# Exploring mutations in a minibinder for dihydrodipicolinate reductase

The target is dihydrodipicolinate reductase from Nitratireductor sp., possibly a single domain of it, and the binder is a helical miniprotein of 77 residues.

Target sequence: MWIIRVLTFWLLGTSSLMAAALSEPEMRTVLSGNSIISPDFGCVYYDPSGKSVSVIRSGEKFDGRWIIKDGLYYSNGQCGLTGCTLDGEWPSFTFNRTDGGYTQPVIVIKGNYCEKDGIVS

Starting binder sequence: PLSPERRALYRRLYLLSIFINNNRAAAEEGKPWPLIPLPDGRPATEATYRAARREADAIAARLGEPSPEETYERNRR

Here is the predicted structure of the unmutated complex.
């Protein structure tokens, strides 16, 4: 019985082995010049200049800014005060705010997908 | 295309979601309150957080969308 518990503990630990946060250069490669989408909010484009455009499900656009500092992502929104890690592999990633109060799966699309017809709603 | 009413509701839900998510740790787990106010500038307190939760739930129900809390719980799994 105790041997079965040890094996169960190993299986429960497998998810933690996959949760490596992207480094700052990796995060820049994924985000800069690209867009993220989710049915939960719409779309965000990350201009390499540090500007961003969010298009929400209403079709309304919000201009903003984004930075990566000390391995954490910051923007005008959910990761505005408390930074977020970005975890996963192309094209499927998850933002995790370091306070545990925000978790958001996203899909990354190359280029400025947000300002084209067919933006995710 | 969305009606003007539905468009306004989606905008409001979006803004309330940002407020709720930023203040959840303080309101639900007793962590320090961040300096992230309501969209109209009112400060985050337990009372304003709870009111925002009720308003967002009502808007989500009217739109047929998951509430900010349902979205948060789903995304944690």
């Amino acid at each position: 019985m105790w041997i079965i518990r040890v094996l169960t503990f190993w299986l429960l630990g497998t998810s933690s082995l996959m949760a490596a946060a992207l480094s700052e250069p990796e995060m820049r490669t994924v985000l800069s010049g690209n867009s993220i989408i989710s049915p939960d909010f719409g779309c965000v484009y990350y201009d390499p200049s540090g500007k961003s455009v969010s298009v929400i499900r209403s079709g309304e656009k919000f201009d903003g800014r984004w930075i990566i500092k000390d391995g954490l992502y910051y923007s005008n929104g959910q990761c505005g005060l408390t930074g977020c890690t970005l975890d996963g592999e192309w094209p499927s990633f998850t933002f995790n705010r370091t306070d545990g109060g925000y978790t958001q799966p996203v899909i990354v699309i190359k280029g400025n997908y947000c300002e084209k017809d067919g933006i995710v709603s | 295309p969305l009606s003007p009413e539905r468009r306004a509701l989606y905008r409001r839900l979006y803004l309330l979601s940002i407020f709720i998510n930023n203040n959840r740790a303080a309101a639900e787990e007793g962590k320090p309150w961040p300096l992230i106010p309501l969209p109209d500038g009112r400060p985050a307190t337990e009372a304003t957080y709870r009111a925002a939760r009720r308003e967002a739930d009502a808007i989500a129900a009217r739109l047929g969308e998951p509430s900010p809390e349902e979205t948060y719980e789903r995304n944690r799994r």

The site spans strands and loops of the target. The binder's first helix runs from target residues Ile56, Ser58, Glu60 and Phe62 toward target Gln78 and Arg97. Its third helix meets target Asp40 and the target stretch from Gly100 to Pro105, while a binder loop reaches target Arg57. Below, residues belong to the binder unless identified as the target's.

All structures and effects on binding are computed, and none has been tested by experiment. Each design is compared with the working design, the best so far, beginning with the starting sequence.

## Glycine in place of Asn75

With glycine in place of Asn75, the design is expected to be a much weaker binder. In the third helix, Asn75 hydrogen-bonds to target Asp40 and the backbone of target Thr103, and rests against target Thr103 and Pro105. Glycine has no side chain and tends to loosen helices, which may explain why no reliable binding pose emerges.

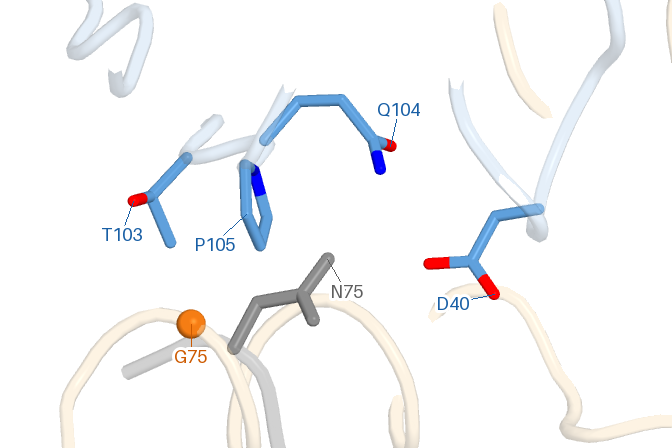
Glycine in place of Asn75 near target Asp40, Thr103 and Pro105, with the old residue gray, the new one orange and target residues blue. In every panel, a dashed line is a polar contact in that particular model; the text goes by what most predictions agree on, which may be fewer bonds.

## Histidine in place of Glu29

Histidine in place of Glu29 is predicted to improve binding. Neither residue keeps a steady contact with the target from this position in the first helix. Nearby Ala25 gains contact with target Asp99, so the benefit may be indirect. His29 is carried forward in the working design.

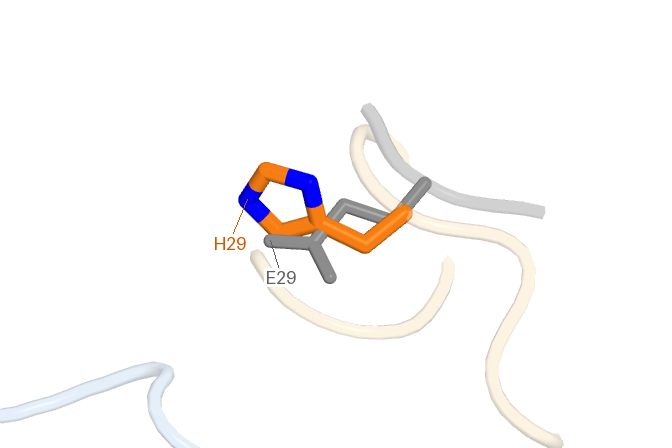
Histidine in place of Glu29, with no target residue close enough to show.

## Glutamate in place of Thr71

The modelled interaction gets much weaker with glutamate in place of Thr71. This third-helix threonine lies against target Asp40, and the mutant cannot be placed on the target with confidence. Repulsion between neighbouring negative charges is a likely cause.

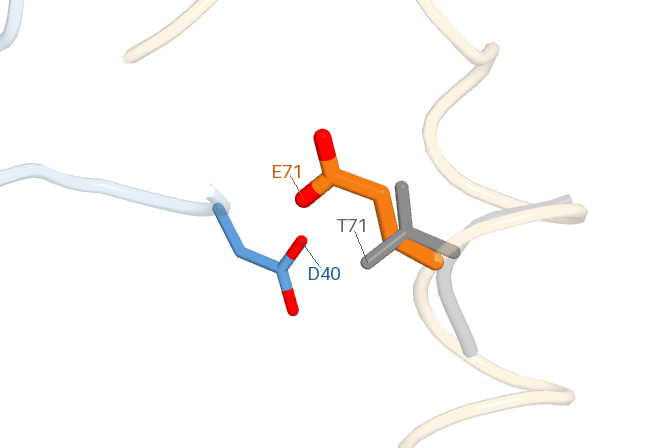
Glutamate in place of Thr71, overlaid on the earlier pose beside target Asp40.

## Glycine in place of Asn75, alongside His29

Glycine in place of Asn75, now with His29 present, is predicted to impair binding. Of the asparagine's contacts, only a backbone hydrogen bond to target Thr103 is found with glycine. Arg74 loses its salt bridge to target Asp40, and Ile18 and Asn22 lose contact with target Gly77. New packing between Tyr14 and target Phe41 apparently cannot compensate.

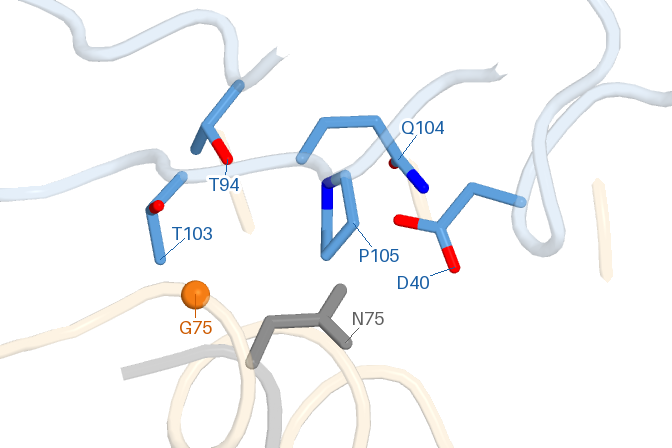
Glycine in place of Asn75 near target Asp40, Thr103 and Pro105.

## Leucine in place of Asn21

Leucine in place of Asn21 is expected to give a far weaker binder. From the first helix, Asn21 hydrogen-bonds to target Gln78, packs against target Gln78 and Tyr102, and makes a backbone hydrogen bond with target Arg97. Leucine is similar in shape but lacks the polar amide, a plausible reason the design finds no dependable pose.

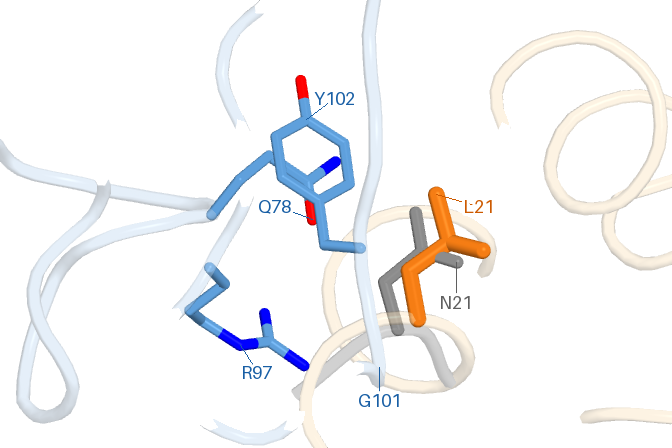
Leucine in place of Asn21, overlaid on the earlier pose near target Gln78, Arg97 and Tyr102.

## Proline in place of Arg76

Proline in place of Arg76 is predicted to impair binding severely. Arg76 only grazes target Thr103, yet the mutant's placement becomes uncertain. Proline cannot donate a backbone hydrogen bond, so it may distort the end of the third helix and displace neighbouring Asn75.

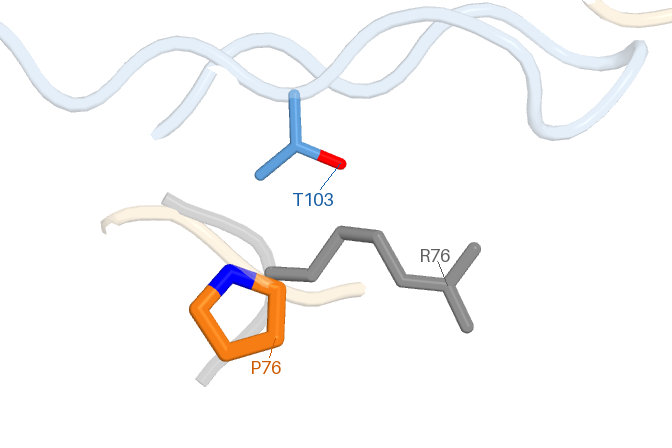
Proline in place of Arg76 beside target Thr103.

## Serine in place of Tyr10

With serine in place of Tyr10, the modelled interaction gets weaker. The tyrosine extends from the first helix to lie against target Arg57, whereas serine only brushes target Ile56 and Ser58. An aromatic ring offers arginine a broad surface that a small side chain probably cannot replace.

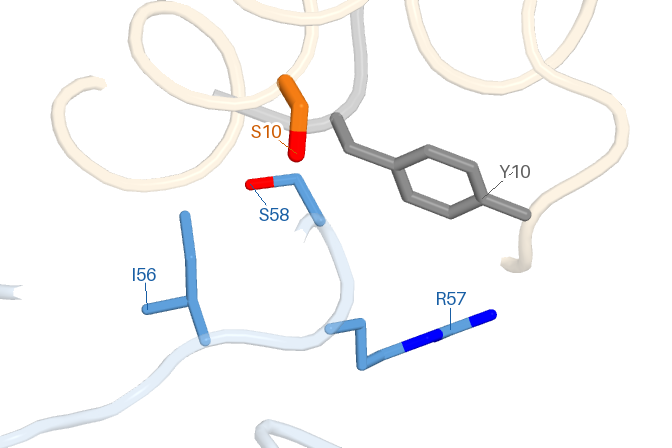
Serine in place of Tyr10 near target Ile56, Arg57 and Ser58.

## Tryptophan in place of Arg11

The design with tryptophan in place of Arg11 is expected to be a much weaker binder. Arg11, in the first helix, forms a salt bridge with target Glu60 and packs against target Glu60 and Phe62. Tryptophan instead contacts target Phe41, Ile56 and Phe62, and the binder sits differently. The hydrophobic packing seems a poor exchange for the charge pair.

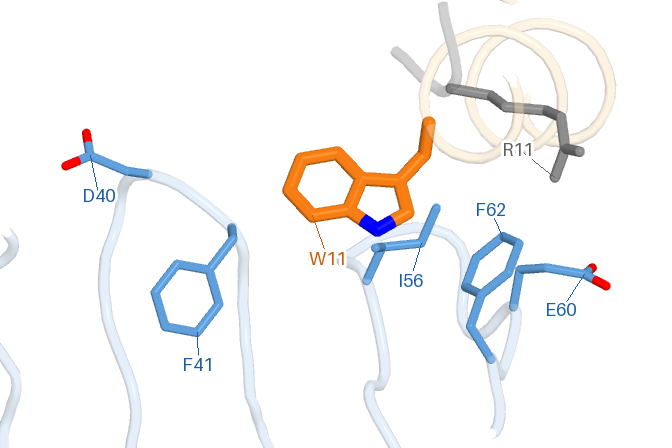
Tryptophan in place of Arg11 among target Phe41, Ile56, Glu60 and Phe62.

## Asparagine in place of Arg11

Asparagine in place of Arg11 makes the modelled interaction far weaker. No convincing pose remains. Asparagine is short and neutral, which suggests that polarity alone cannot supply the reach and positive charge that suit target Glu60.

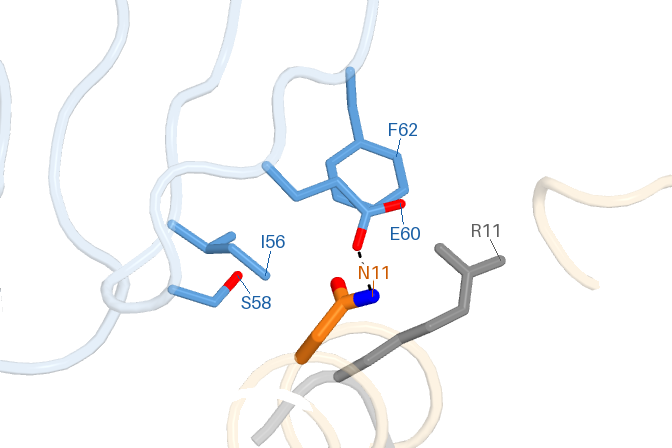
Asparagine in place of Arg11 near target Glu60 and Phe62.

## Tyrosine in place of Asn21

Tyrosine in place of Asn21 is predicted to impair binding greatly. Although tyrosine can hydrogen-bond, its hydroxyl lies much farther out than the amide that meets target Gln78, and the pose becomes unreliable. Together with the leucine result, this suggests a need for a side chain both compact and polar.

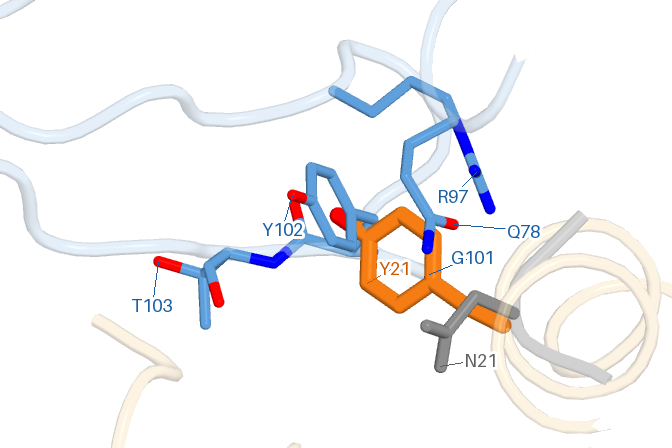
Tyrosine in place of Asn21, overlaid on the earlier pose near target Gln78, Arg97 and Tyr102.

## Histidine in place of Arg74

Histidine in place of Arg74 is expected to make a much weaker binder. Arg74 links the third helix to target Asp40 through a salt bridge. Histidine is shorter and mostly uncharged at neutral pH, so it probably cannot sustain that link, and no clear bound arrangement appears.

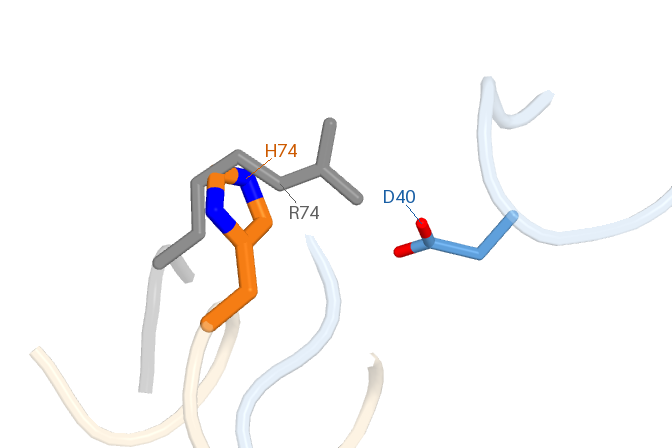
Histidine in place of Arg74 with target Asp40.

## Phenylalanine in place of Arg74

With phenylalanine in place of Arg74, the modelled interaction gets far weaker. The nonpolar ring cannot form a salt bridge with target Asp40, and the binder's position is again in doubt. Both replacements point to the value of a long, positively charged side chain here.

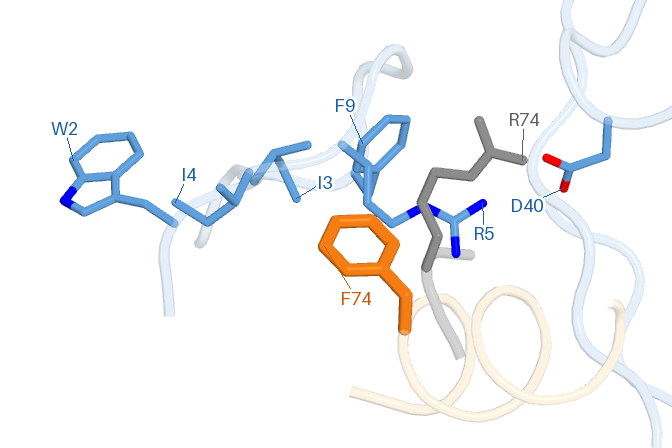
Phenylalanine in place of Arg74 with target Trp2, Ile3, Ile4, Arg5, Phe9 and Asp40.

## Arginine in place of Ala61

With arginine in place of Ala61, the design is expected to be a much stronger binder. Neither residue makes a lasting target contact from this position in the second helix. Elsewhere, the backbone hydrogen bond with target Arg97 passes from Asn21 to Asn22, and Arg7 stops packing against target Ser58. These small changes do not explain so large a gain. Arg61 joins His29 in the working design.

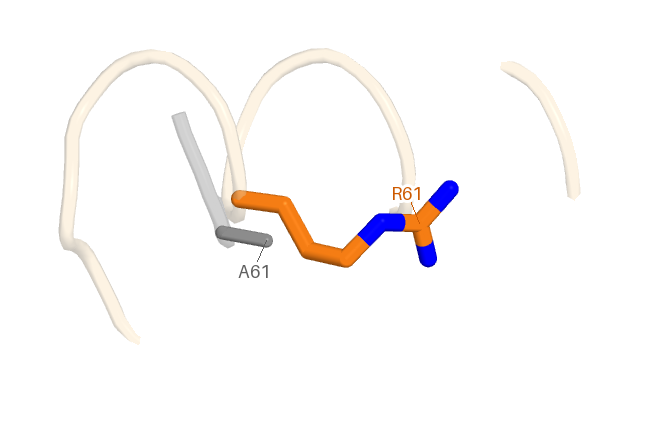
Arginine in place of Ala61, with no target residue near enough to show.

## Glutamate in place of Thr71, alongside Arg61

Glutamate in place of Thr71, now with Arg61 present, is predicted to impair binding severely. Thr71 still rests against target Asp40 in the working design, and glutamate again leaves no trustworthy pose. The presumed charge repulsion appears to apply in both backgrounds.

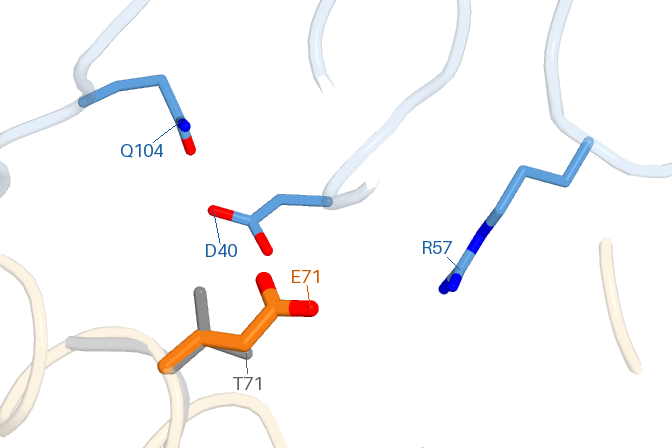
Glutamate in place of Thr71, overlaid on the earlier pose near target Asp40, Arg57 and Gln104.

## Proline in place of Arg7

Proline in place of Arg7 makes the modelled interaction much weaker. Arg7 now has only a glancing contact with target Ser58, so losing it hardly accounts for the mutant's ill-defined pose. More likely, proline disturbs the helix that presents Tyr10, Arg11 and Tyr14.

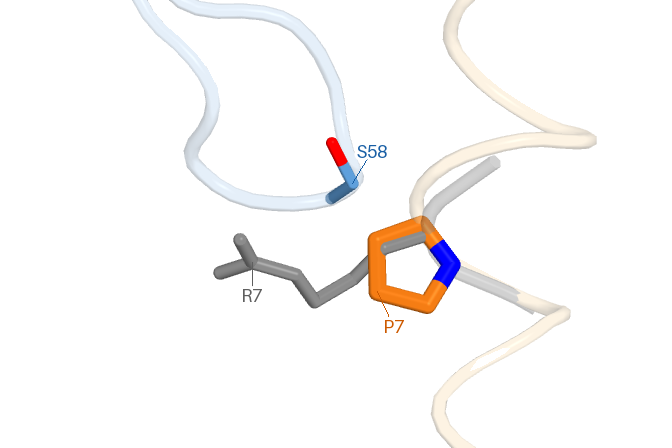
Proline in place of Arg7, overlaid on the earlier pose beside target Ser58.

## Phenylalanine in place of Tyr14

Phenylalanine in place of Tyr14 is expected to give a far weaker binder. Tyr14, in the first helix, lies against target Ile56 and Phe62, while phenylalanine keeps only the isoleucine contact. The pose shifts, separating Arg11 from target Phe62 and costing Asn22 its backbone hydrogen bond with target Arg97 and Arg24 its packing against target Gly101. The hydroxyl may help position the ring, although it shows no hydrogen bond to the target.

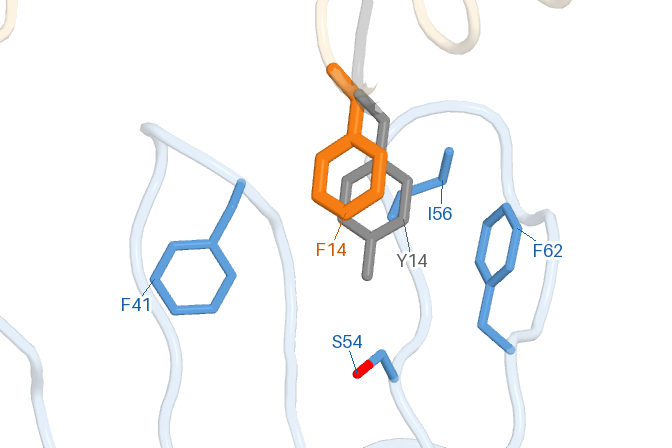
Phenylalanine in place of Tyr14 among target Phe41, Ser54, Ile56 and Phe62.

## Glutamine in place of Arg11

Glutamine in place of Arg11 is predicted to impair binding greatly. Glutamine reaches farther than asparagine but is equally unable to form a salt bridge with target Glu60, and the complex has no well-defined arrangement. Loss of positive charge is common to all three replacements and is the simplest explanation.

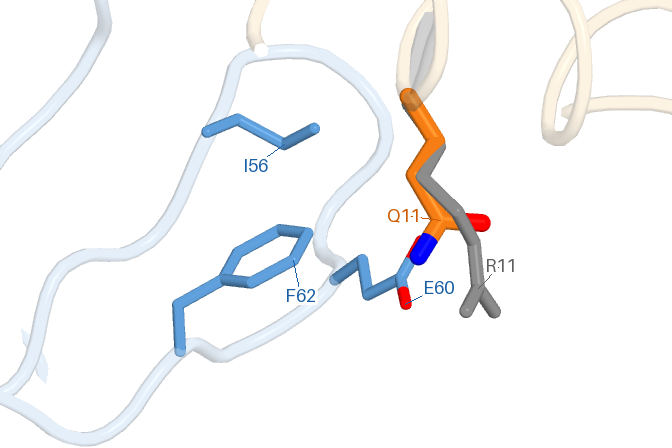
Glutamine in place of Arg11, overlaid on the earlier pose near target Ile56, Glu60 and Phe62.

## Arginine in place of Asn75

With arginine in place of Asn75, the modelled interaction gets much weaker. A positive charge might seem to suit target Asp40, but no reliable pose results. With glycine also unfavorable, asparagine appears to have the length and geometry to hydrogen-bond to both target Asp40 and the backbone of target Thr103.

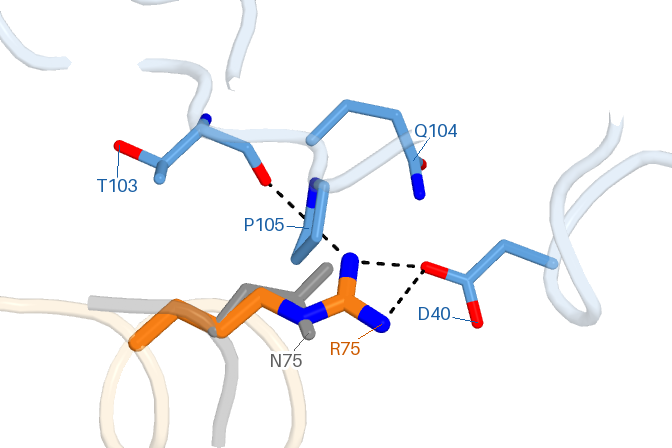
Arginine in place of Asn75 near target Asp40, Thr103 and Pro105.

## Leucine in place of Glu65

Leucine in place of Glu65 is expected to make a weaker binder. From its loop, Glu65 packs against target Arg57 and forms a salt bridge with it, whereas leucine scarcely reaches that residue. The backbone hydrogen bond with target Arg97 also returns from Asn22 to Asn21. The missing charge pair is the likeliest cause.

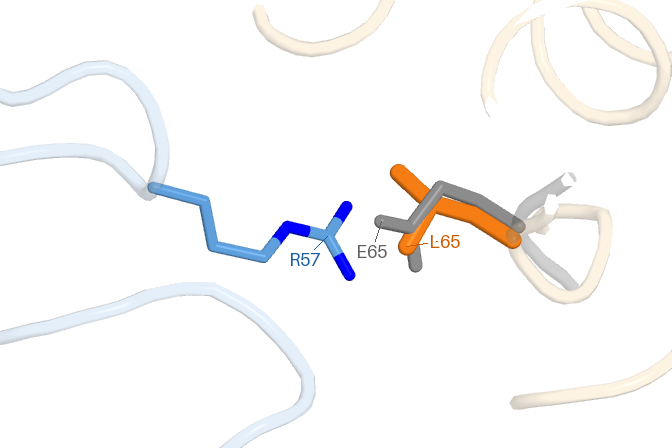
Leucine in place of Glu65 beside target Arg57.

## The final design and what the target favors

The best design has histidine in place of Glu29 and arginine in place of Ala61. It is expected to be a much stronger binder than the starting design, and its interface is modelled with confidence.

Final binder sequence: PLSPERRALYRRLYLLSIFINNNRAAAEHGKPWPLIPLPDGRPATEATYRAARREADAIARRLGEPSPEETYERNRR

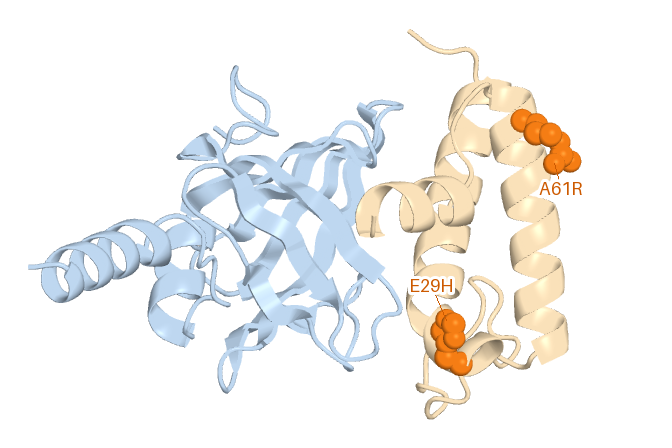
The final complex, with the target pale blue, the binder pale orange and the His29 and Arg61 side chains as orange spheres.

The predictions favor complementary charges: Arg11 for target Glu60, Arg74 for target Asp40 and Glu65 for target Arg57. They favor compact amides at Asn21, facing target Gln78, and at Asn75, between target Asp40 and Thr103. Tyrosine is preferred to serine at position 10, beside the target's Arg57 and Ser58, and even to phenylalanine at position 14, over target Ile56 and Phe62.

The models argue against neutralizing those charge pairs, placing an acidic side chain at position 71 beside target Asp40, or introducing proline into the contacting helices. Both predicted gains come from positions without steady target contact, so the results favor preserving the interface side chains while exploring the positions around them.